# Replacements in a nanobody designed against a bacterial methyltransferase

The target was a bacterial type 11 methyltransferase, or possibly one domain of it.

Target sequence: MFGNSLYKDKDKSYFDHSRKELLKYVPEKIKKVLDVGCASGNFGKMLKEFYDCEVWGVEPDTLSAGIAGTKIDHVINSFFGPDIKIHSVNKFDCIFFNDVLEHLPHPEEALKLASNYLETNGCIVASIPNIRYYPVILSLLRYKDFKYSDAGVMDKTHLRFFTKKSIIRLFEDCNFKVETIEGINKHTYKYLEIANLLSFNNLEDMRYPQFAVVATKI

Starting nanobody, numbered sequentially: DVQLVESGGGLVQAGGSLGLSCAASGTTYRRTIMGWYRQAPGKQREMVATSTYGSRTNYADSAKGRFTISRDNAKNTVYLQMNSLKPEDTAVYYCNYIAVSGGEPLGDYWGQGTQVTVSS

Predicted complex (target, then binder):
């Protein structure tokens, strides 16, 4: 990817906390989008620069929502739920759930709500942690331990844990067709790579801490 | 596969002006950001100015009012007009080309750099 990694501190400030790897999954033609859990607005700002689109964000943290308001077009400082203050006339070409669904006790309710705000040919793009990620499985099998942390797949704020199969099922049960699901942010582990090779790639999913999902309403 | 050709650097006296250009070849991407970064000896590379395909611009505070970025999408070329140059503008100036296309990883390409030297 980057040919000049020696300069990454300055060069990466443009993309810091932006989740630039998700741009691969953004539809070609978007005019109006909703970023659920927009944090301080870095992803939305990046979308505006590449797509010249109107960006709405939903963010419950007041400080982060305030910062996002300096970067994107509209910010709603609340949780994404049935009483969200988005007038029903607003429809979005794409609704993003970047690292959001795992924090919800009822992710299916969020997806059903989102379907009401999608344009006819709109889609959902999500990134979701993978509980089968090798360090997590290794911890369970080798150390008999299940440690929560401040970040990553075992973030202490996660309420739901997903595999590739359970992500597909979640979306399909909510009347979405999964157009794309791919592992992202791959990591290499010596013993996993050997085991994966010997199993004819049956452990490929364990290399990825997260999946990216593109889904359309049925 | 993307190649960036920078030109326009050189030596100039303080208060003078200099124009840089950077042409990108080997690409048909439309969702792109082109820009200029600079790196002085012993310092980190910093953004100077960027321009989106739709001509939205962003400038570092040190460049505002003195430098103007412009872009010719037909030629895949970005320009930086630098006026009222100061000795502290002395640096290697790098062209940057960032491209997004659906289904592909983000493209992030850099030129070789062109020296700008501003004498007192």
């Amino acid at each position: 990817m980057f040919g000049n990694s020696l300069y990454k501190d300055k060069d990466k400030s443009y993309f810091d906390h932006s989740r630039k790897e998700l741009l691969k999954y953004v539809p070609e033609k978007i005019k109006k989008v909703l970023d659920v859990g927009c944090a301080s607005g870095n992803f939305g700002k990046m979308l505006k620069e590449f797509y010249d689109c109107e960006v709405w964000g939903v963010e419950p943290d007041t400080l982060s929502a305030g910062i996002a308001g300096t970067k994107i077009d509209h910010v709603i400082n609340s949780f994404f739920g049935p009483d969200i203050k988005i007038h029903s006339v607003n429809k979005f070409d794409c609704i993003f759930f970047n690292d959001v669904l795992e924090h919800l006790p009822h992710p299916e309710e969020a997806l059903k709500l989102a379907s009401n705000y999608l344009e006819t040919n709109g889609c959902i793009v999500a990134s979701i942690p993978n509980i089968r990620y090798y360090p997590v499985i290794l911890s369970l099998l080798r150390y008999k331990d299940f440690k929560y942390s401040d970040a990553g797949v075992m973030d202490k704020t996660h309420l739901r844990f997903f595999t590739k199969k359970s992500i597909i099922r979640l979306f399909e049960d909510c009347n979405f067709k999964v157009e794309t699901i791919e592992g992202i942010n791959k990591h290499t582990y010596k013993y996993l790579e050997i085991a994966n090779l010997l199993s004819f790639n049956n452990l490929e999913d364990m290399r990825y801490p997260q999946f990216a999902v593109v889904a359309t309403k049925i | 596969d993307v190649q960036l050709v920078e030109s326009g650097g050189g030596l100039v006296q303080a208060g003078g002006s200099l124009g840089l250009s950077c042409a990108a070849s080997g690409t048909t991407y439309r969702r792109t950001i082109m820009g200029w970064y600079r790196q002085a000896p012993g310092k980190q590379r910093e953004m100077v100015a960027t321009s989106t395909y739709g001509s939205r611009t962003n400038y570092a505070d040190s460049a505002k009012g003195r430098f103007t970025i412009s872009r010719d999408n037909a030629k895949n070329t970005v320009y930086l007009q630098m006026n009222s140059l100061k000795p502290e503008d002395t640096a290697v100036y790098y062209c940057n080309y960032i491209a997004v296309s659906g289904g592909e990883p983000l493209g992030d390409y850099w030129g070789q750099g062109t020296q700008v030297t501003v004498s007192s």

All structures and binding effects described here were computed, and none was measured.

## Mutant 1: R56Y and I98R

The nanobody received tyrosine for R56 in CDR2 and arginine for I98 in CDR3. The starting design, which served as the baseline, could not be placed reliably on the target, so neither old residue had known partners.

The mutant was predicted to bind more weakly and was set aside. Its position was also uncertain, leaving no contacts to explain the loss.

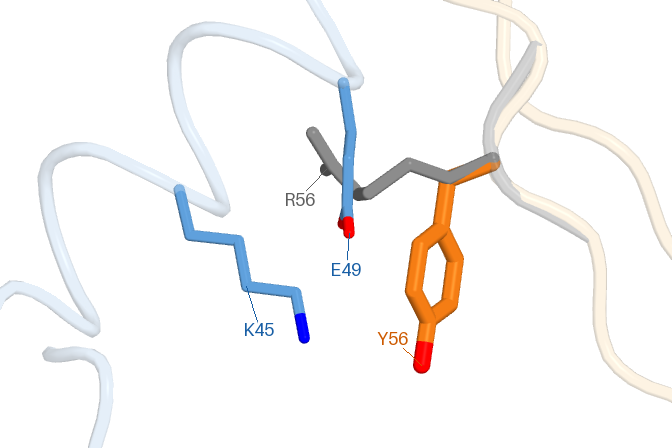
R56Y near target K45 and E49, with the old nanobody laid onto the new pose, the old side chain in gray, the new one in orange and target residues in blue. Here and below, any dashes link polar atoms that lie close in one sampled model; the text goes by what most predictions agree on, which may be fewer bonds.

## Mutant 2: T52K and R56K

Lysine replaced both T52 and R56 in CDR2, neither of which had assignable contacts.

Predicted binding was weaker than for the starting design, which remained the baseline. The pair added positive charge, but without a dependable model of the complex the cause stayed unknown.

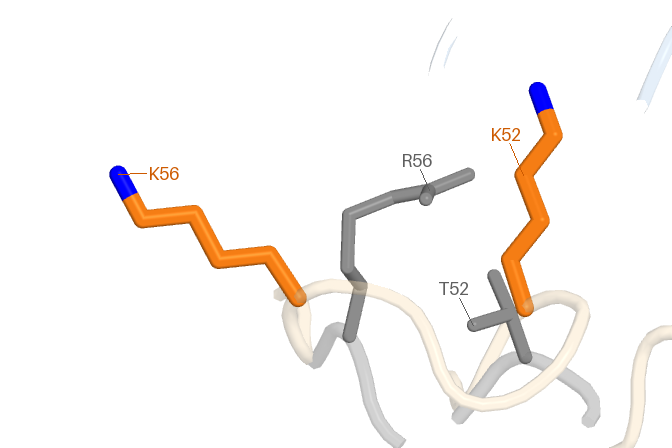
T52K and R56K, with the old nanobody laid onto the new pose and no target residue close enough to draw.

## Mutant 3: T32F and D108Y

Aromatic rings replaced two small polar side chains, T32 in CDR1 and D108 in CDR3, whose partners were likewise undefined.

This nanobody was expected to bind more weakly, and neither replacement was kept. It found no well-defined site from which a reason could be drawn.

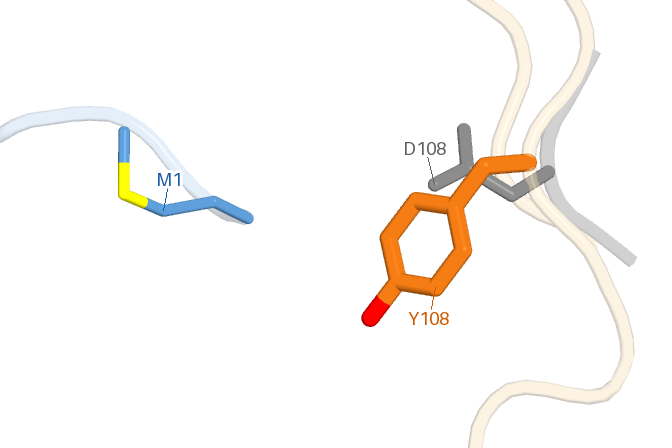
D108Y near target M1, with the old nanobody laid onto the new pose.

## Mutant 4: T52S, S101R and G102Y

In CDR2, T52 was trimmed to serine, while in CDR3, S101 became arginine and G102 became tyrosine. None had established contacts.

The mutant was predicted to bind more tightly and became the baseline. It adopted a defined pose, in which nanobody Y102 lay against target Y25, V26, P27 and E28, where a helix ran into a loop, and its backbone hydrogen-bonded to E28. Nanobody S52 only grazed target E49, as R101 did target E28. The ring, offering a broad surface that glycine lacks, was a plausible contributor, although no replacement was tested alone.

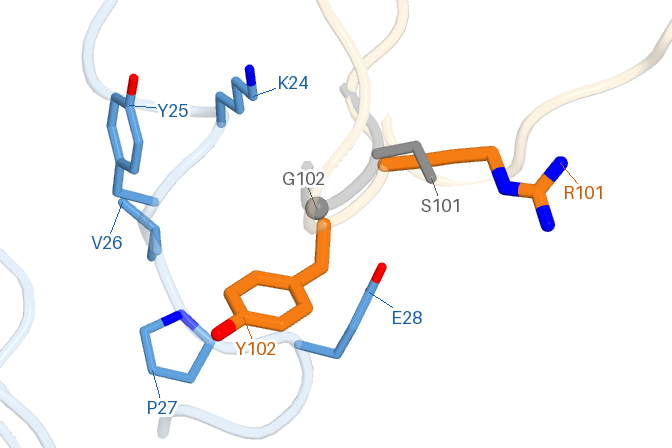
G102Y and S101R beside target K24, Y25, V26, P27 and E28.

## Mutant 5: G54N and R56Y

Both replacements fell in CDR2. Nanobody G54 had no consistent partner, while R56 rested on target E49 with its positive charge close to that of target K48.

Tighter binding was predicted, and both replacements entered the baseline. Nanobody N54 hydrogen-bonded to the backbone of target K48 and E49 and touched target D52, while Y56 packed against target K48 and E49. Nanobody R31 and Y53 also gained hydrogen bonds to the backbone of target F50. Relief of charge repulsion and new bonds at a helix end probably both helped. R56Y had also been part of mutant 1, so its value may have depended on the accompanying residues.

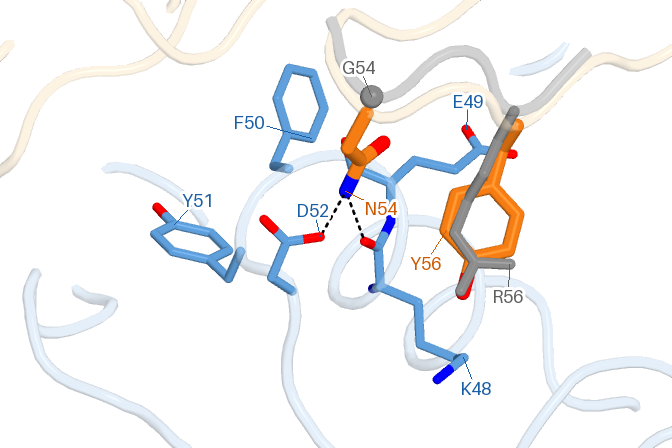
R56Y and G54N beside target K48, E49, F50, Y51 and D52.

## Mutant 6: Y56W and Y102F

Two nanobody tyrosines were exchanged for other aromatic residues. Y56 had leaned on target K48 and E49, and Y102 had covered target Y25 through E28.

The mutant was predicted to bind much more weakly, so both tyrosines stayed. The new rings kept the same partners, although the pose shifted, and the contacts did not explain so large a loss. The bulk of tryptophan or the missing hydroxyls might have mattered.

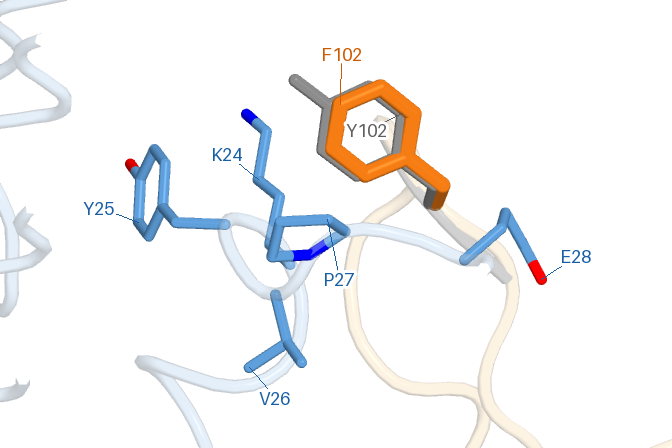
Y102F beside target K24 through E28.

## Mutant 7: Y53E, Y102R and L106I

Two tyrosines became charged residues, and a leucine became its isomer. In CDR2, Y53 had packed against target F50 and bonded to its backbone. In CDR3, Y102 had covered target Y25 through E28, and L106 had touched target K20.

Far weaker binding was computed, and the baseline stood. The mutant had no reliable pose, possibly because it had lost aromatic packing in two separate parts of the interface.

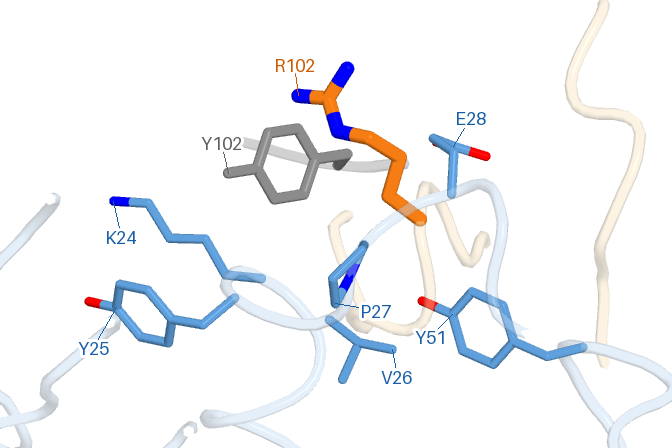
Y102R laid onto the earlier pose, near target K24 through E28 and Y51.

## Mutant 8: R101K and L106H

In CDR3, lysine replaced R101, which had only brushed target E28, and histidine replaced L106, which had rested against target K20.

This pair was predicted to bind much more weakly and was dropped. The nanobody could no longer be placed with confidence. Histidine may have suited the hydrocarbon stem of the target lysine less well than leucine did, but an effect of R101K could not be excluded.

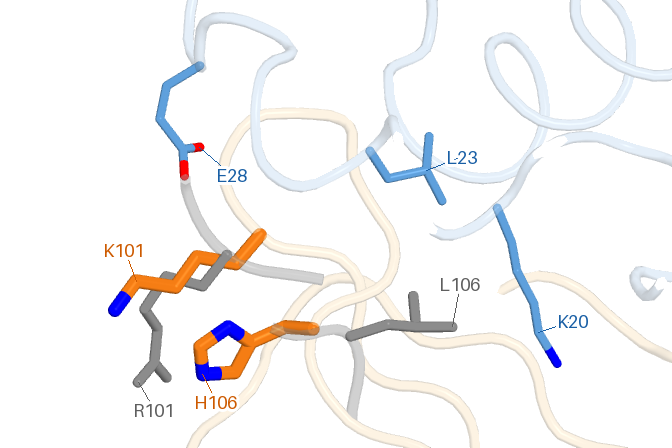
L106H and R101K laid onto the earlier pose, near target K20, L23 and E28.

## Mutant 9: R31N and I33A

Two CDR1 side chains were shortened. R31 had formed a salt bridge with target E28, bonded to the backbone of target E28 and F50, and lain against target F50 and Y51. Nanobody I33 had touched target F15, E49 and F50.

Predicted binding weakened sharply, and the baseline was retained. No dependable pose remained. Asparagine lacks the charge and reach of arginine, and alanine fills less space than isoleucine, so the pair probably gave up both the salt bridge and packing around target F50.

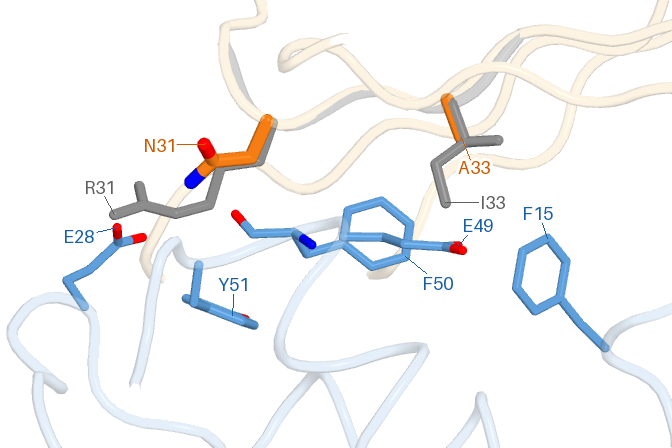
R31N and I33A laid onto the earlier pose, near target F15, E28, E49, F50 and Y51.

## Mutant 10: Y102I, P105Y and L106K

All three replacements lay in CDR3. Y102 had spanned target Y25 through E28, P105 had made glancing contact with target K24, and L106 had met target K20.

The mutant was expected to bind far more weakly and was discarded. Its placement was uncertain. Loss of the flat ring at nanobody position 102 and repulsion between the new lysine and target K20 were plausible causes, as was a loop loosened by the removal of proline.

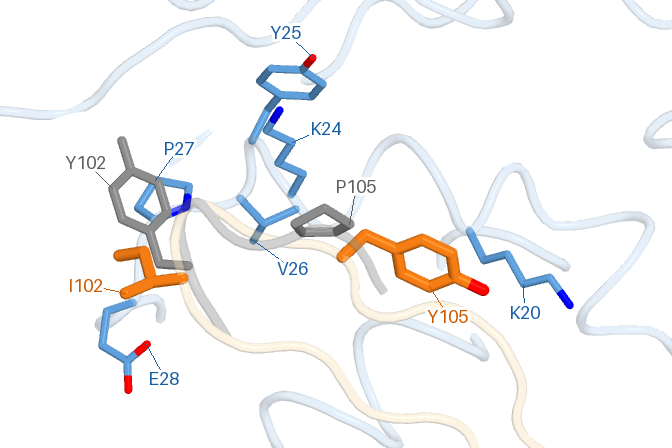
Y102I and P105Y near target K20 and K24 through E28.

## Mutant 11: I33F and V100N

Phenylalanine replaced I33 in CDR1, which had contacted target F15, E49 and F50. Asparagine replaced V100 in CDR3, which had sat against target L23 and F50.

Much weaker binding was predicted, leaving the baseline unchanged. The model gave no trustworthy pose. The larger ring may have crowded the space beside target F50, and a polar amide would be a poor match for the nonpolar surface that valine had covered.

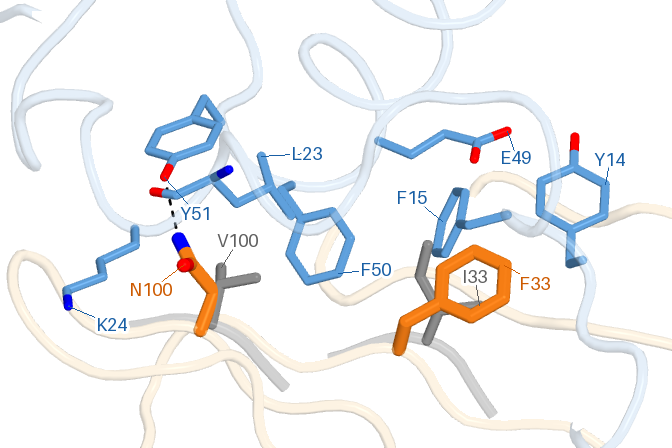
I33F and V100N among target residues including F15, L23, E49 and F50.

## Mutant 12: Y29A and Y53R

In CDR1, alanine replaced Y29, which had no lasting target contact. In CDR2, arginine replaced Y53, which had touched target F50 and bonded to its backbone.

The mutant was predicted to bind more tightly and became the baseline. Neither new residue engaged the target steadily, but other CDR2 contacts changed. Nanobody S52 gained a hydrogen bond to the backbone of target E49, and Y56 gained one to target D52. Nanobody N54 exchanged its bond to the backbone of target K48 for one to that of F50. The benefit was probably indirect, arising from a better seating of CDR2.

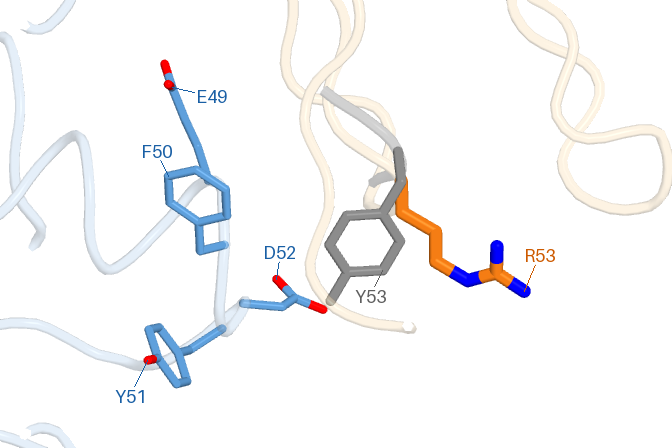
Y53R near target E49, F50, Y51 and D52.

## Mutant 13: I33L, N58D and Y102P

Each CDR received a replacement. I33 had touched target F15, E49 and F50, N58 had hydrogen-bonded to target Y14, K45 and E49, and Y102 had covered target Y25 through E28.

Computed binding was far weaker, and none of the three was kept. The pose shifted, and nanobody L33 lacked the contact with target F15. Nanobody D58 formed a salt bridge with target K45 but sat near the like charge of E49, while P102 touched only target E28. Nanobody N54 also lost its bonds to the target backbone. The new salt bridge apparently could not make up for the lost packing and hydrogen bonds.

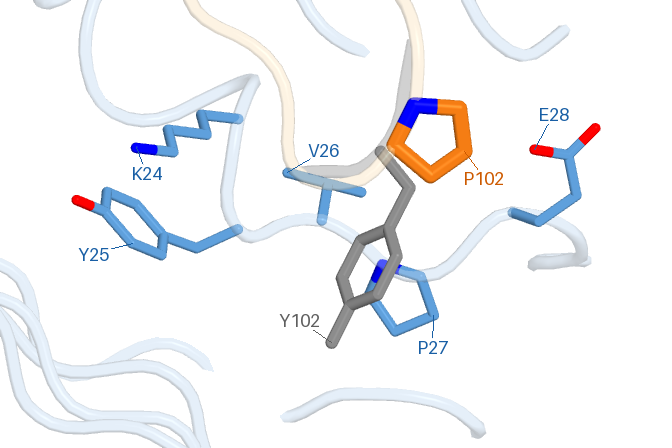
Y102P beside target K24 through E28.

## Mutant 14: I98L and Y109F

In CDR3, leucine replaced I98, which had packed against target F15 and F50. Phenylalanine replaced Y109, which had no regular partner on the target.

This nanobody was predicted to bind more tightly, and both replacements joined the baseline. Its L98 touched target F50 but not F15, and its F109 made no steady contact. The contacts did not account for the gain, although the different branching of leucine might have fitted better.

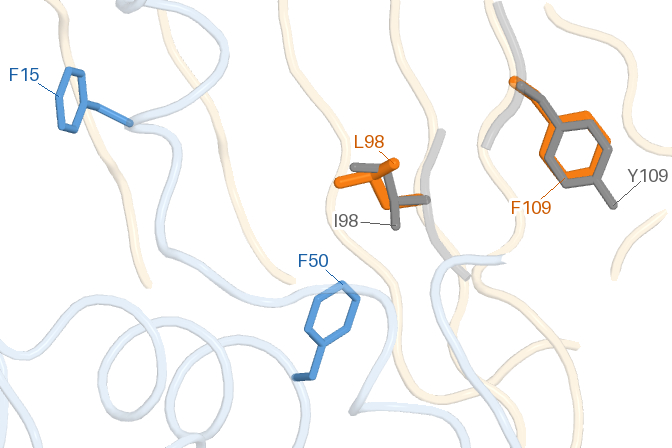
I98L and Y109F with target F15 and F50.

## Mutant 15: S52H and E104D

Histidine replaced S52 in CDR2, which had sat against target E49 and bonded to its backbone. Aspartate replaced E104 in CDR3, which had scarcely reached target K24.

The prediction was for much weaker binding, so the baseline stood. No reliable pose was found. Histidine may have been too large for the space that serine occupied, although its effect was not separated from that of E104D.

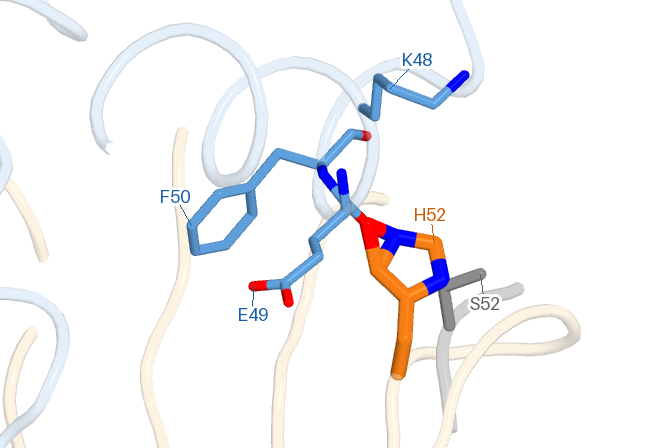
S52H near target K48, E49 and F50.

## Mutant 16: I33L and Y56R

Leucine replaced I33 in CDR1, which in this baseline touched target E49 and F50. Arginine replaced Y56 in CDR2, which had lain against target K48, E49 and D52 and hydrogen-bonded to D52.

The mutant was predicted to bind far more weakly and was not adopted. Nanobody L33 touched target F15 and F50. Nanobody R56 bonded to the backbone of target K48 but brought like charges together, and nanobody S52 and N54 lost their bonds to the backbone of target E49. Repulsion and a disturbed CDR2 probably outweighed a regained bond from nanobody R31 to the backbone of target F50, though I33L may have shared the cost.

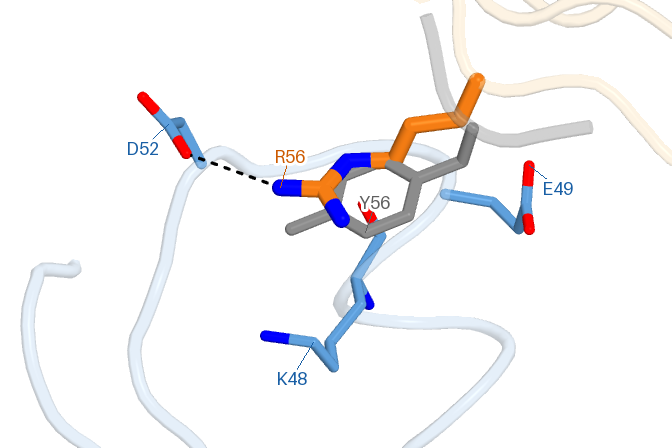
Y56R beside target K48, E49 and D52.

## The resulting design

Mutant 14 was the best design overall. It carried Y29A, T52S, Y53R, G54N, R56Y, I98L, S101R, G102Y and Y109F, had a confidently modelled interface, and was predicted to bind far more tightly than the starting nanobody.

Final sequence: DVQLVESGGGLVQAGGSLGLSCAASGTTARRTIMGWYRQAPGKQREMVATSSRNSYTNYADSAKGRFTISRDNAKNTVYLQMNSLKPEDTAVYYCNYLAVRYGEPLGDFWGQGTQVTVSS

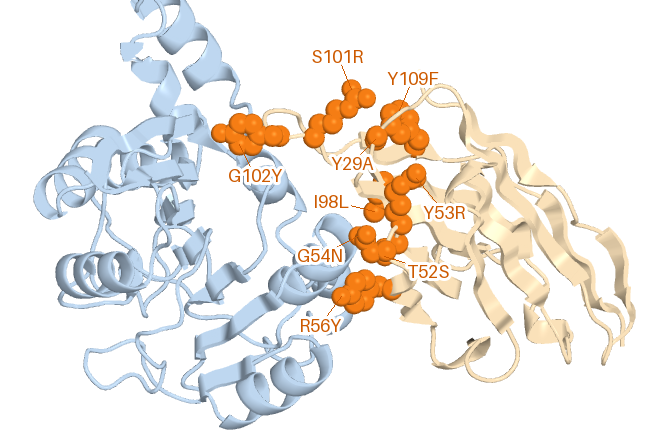
The whole final complex, with the target in pale blue, the nanobody in pale orange and side chains that differ from the start as orange spheres.

## What the target asked of a binder

The predictions favored aliphatic side chains around target F50, supplied by nanobody I33, L98 and V100, together with a long, positive R31 that reached target E28. In CDR3 they favored tyrosine at 102 across target Y25 through E28 and leucine at 106 against target K20, while the backbone of G103 bonded to that of target K24.

Along target K45 to D52, the favored nanobody residues were neutral hydrogen bonders: a small serine at 52, asparagines at 54 and 58, and tyrosine at 56. This stretch mixed positive and negative charges, so a charged side chain drawn to one neighbor risked repulsion from another.

The predictions disfavored mutants that put charge at nanobody position 56 or 58, bulk at 52 or polar residues at 98, 100 or 106, as well as those that replaced R31, I33, Y56 or Y102, even conservatively. Because every mutant combined replacements, these preferences remained inferences about the individual positions.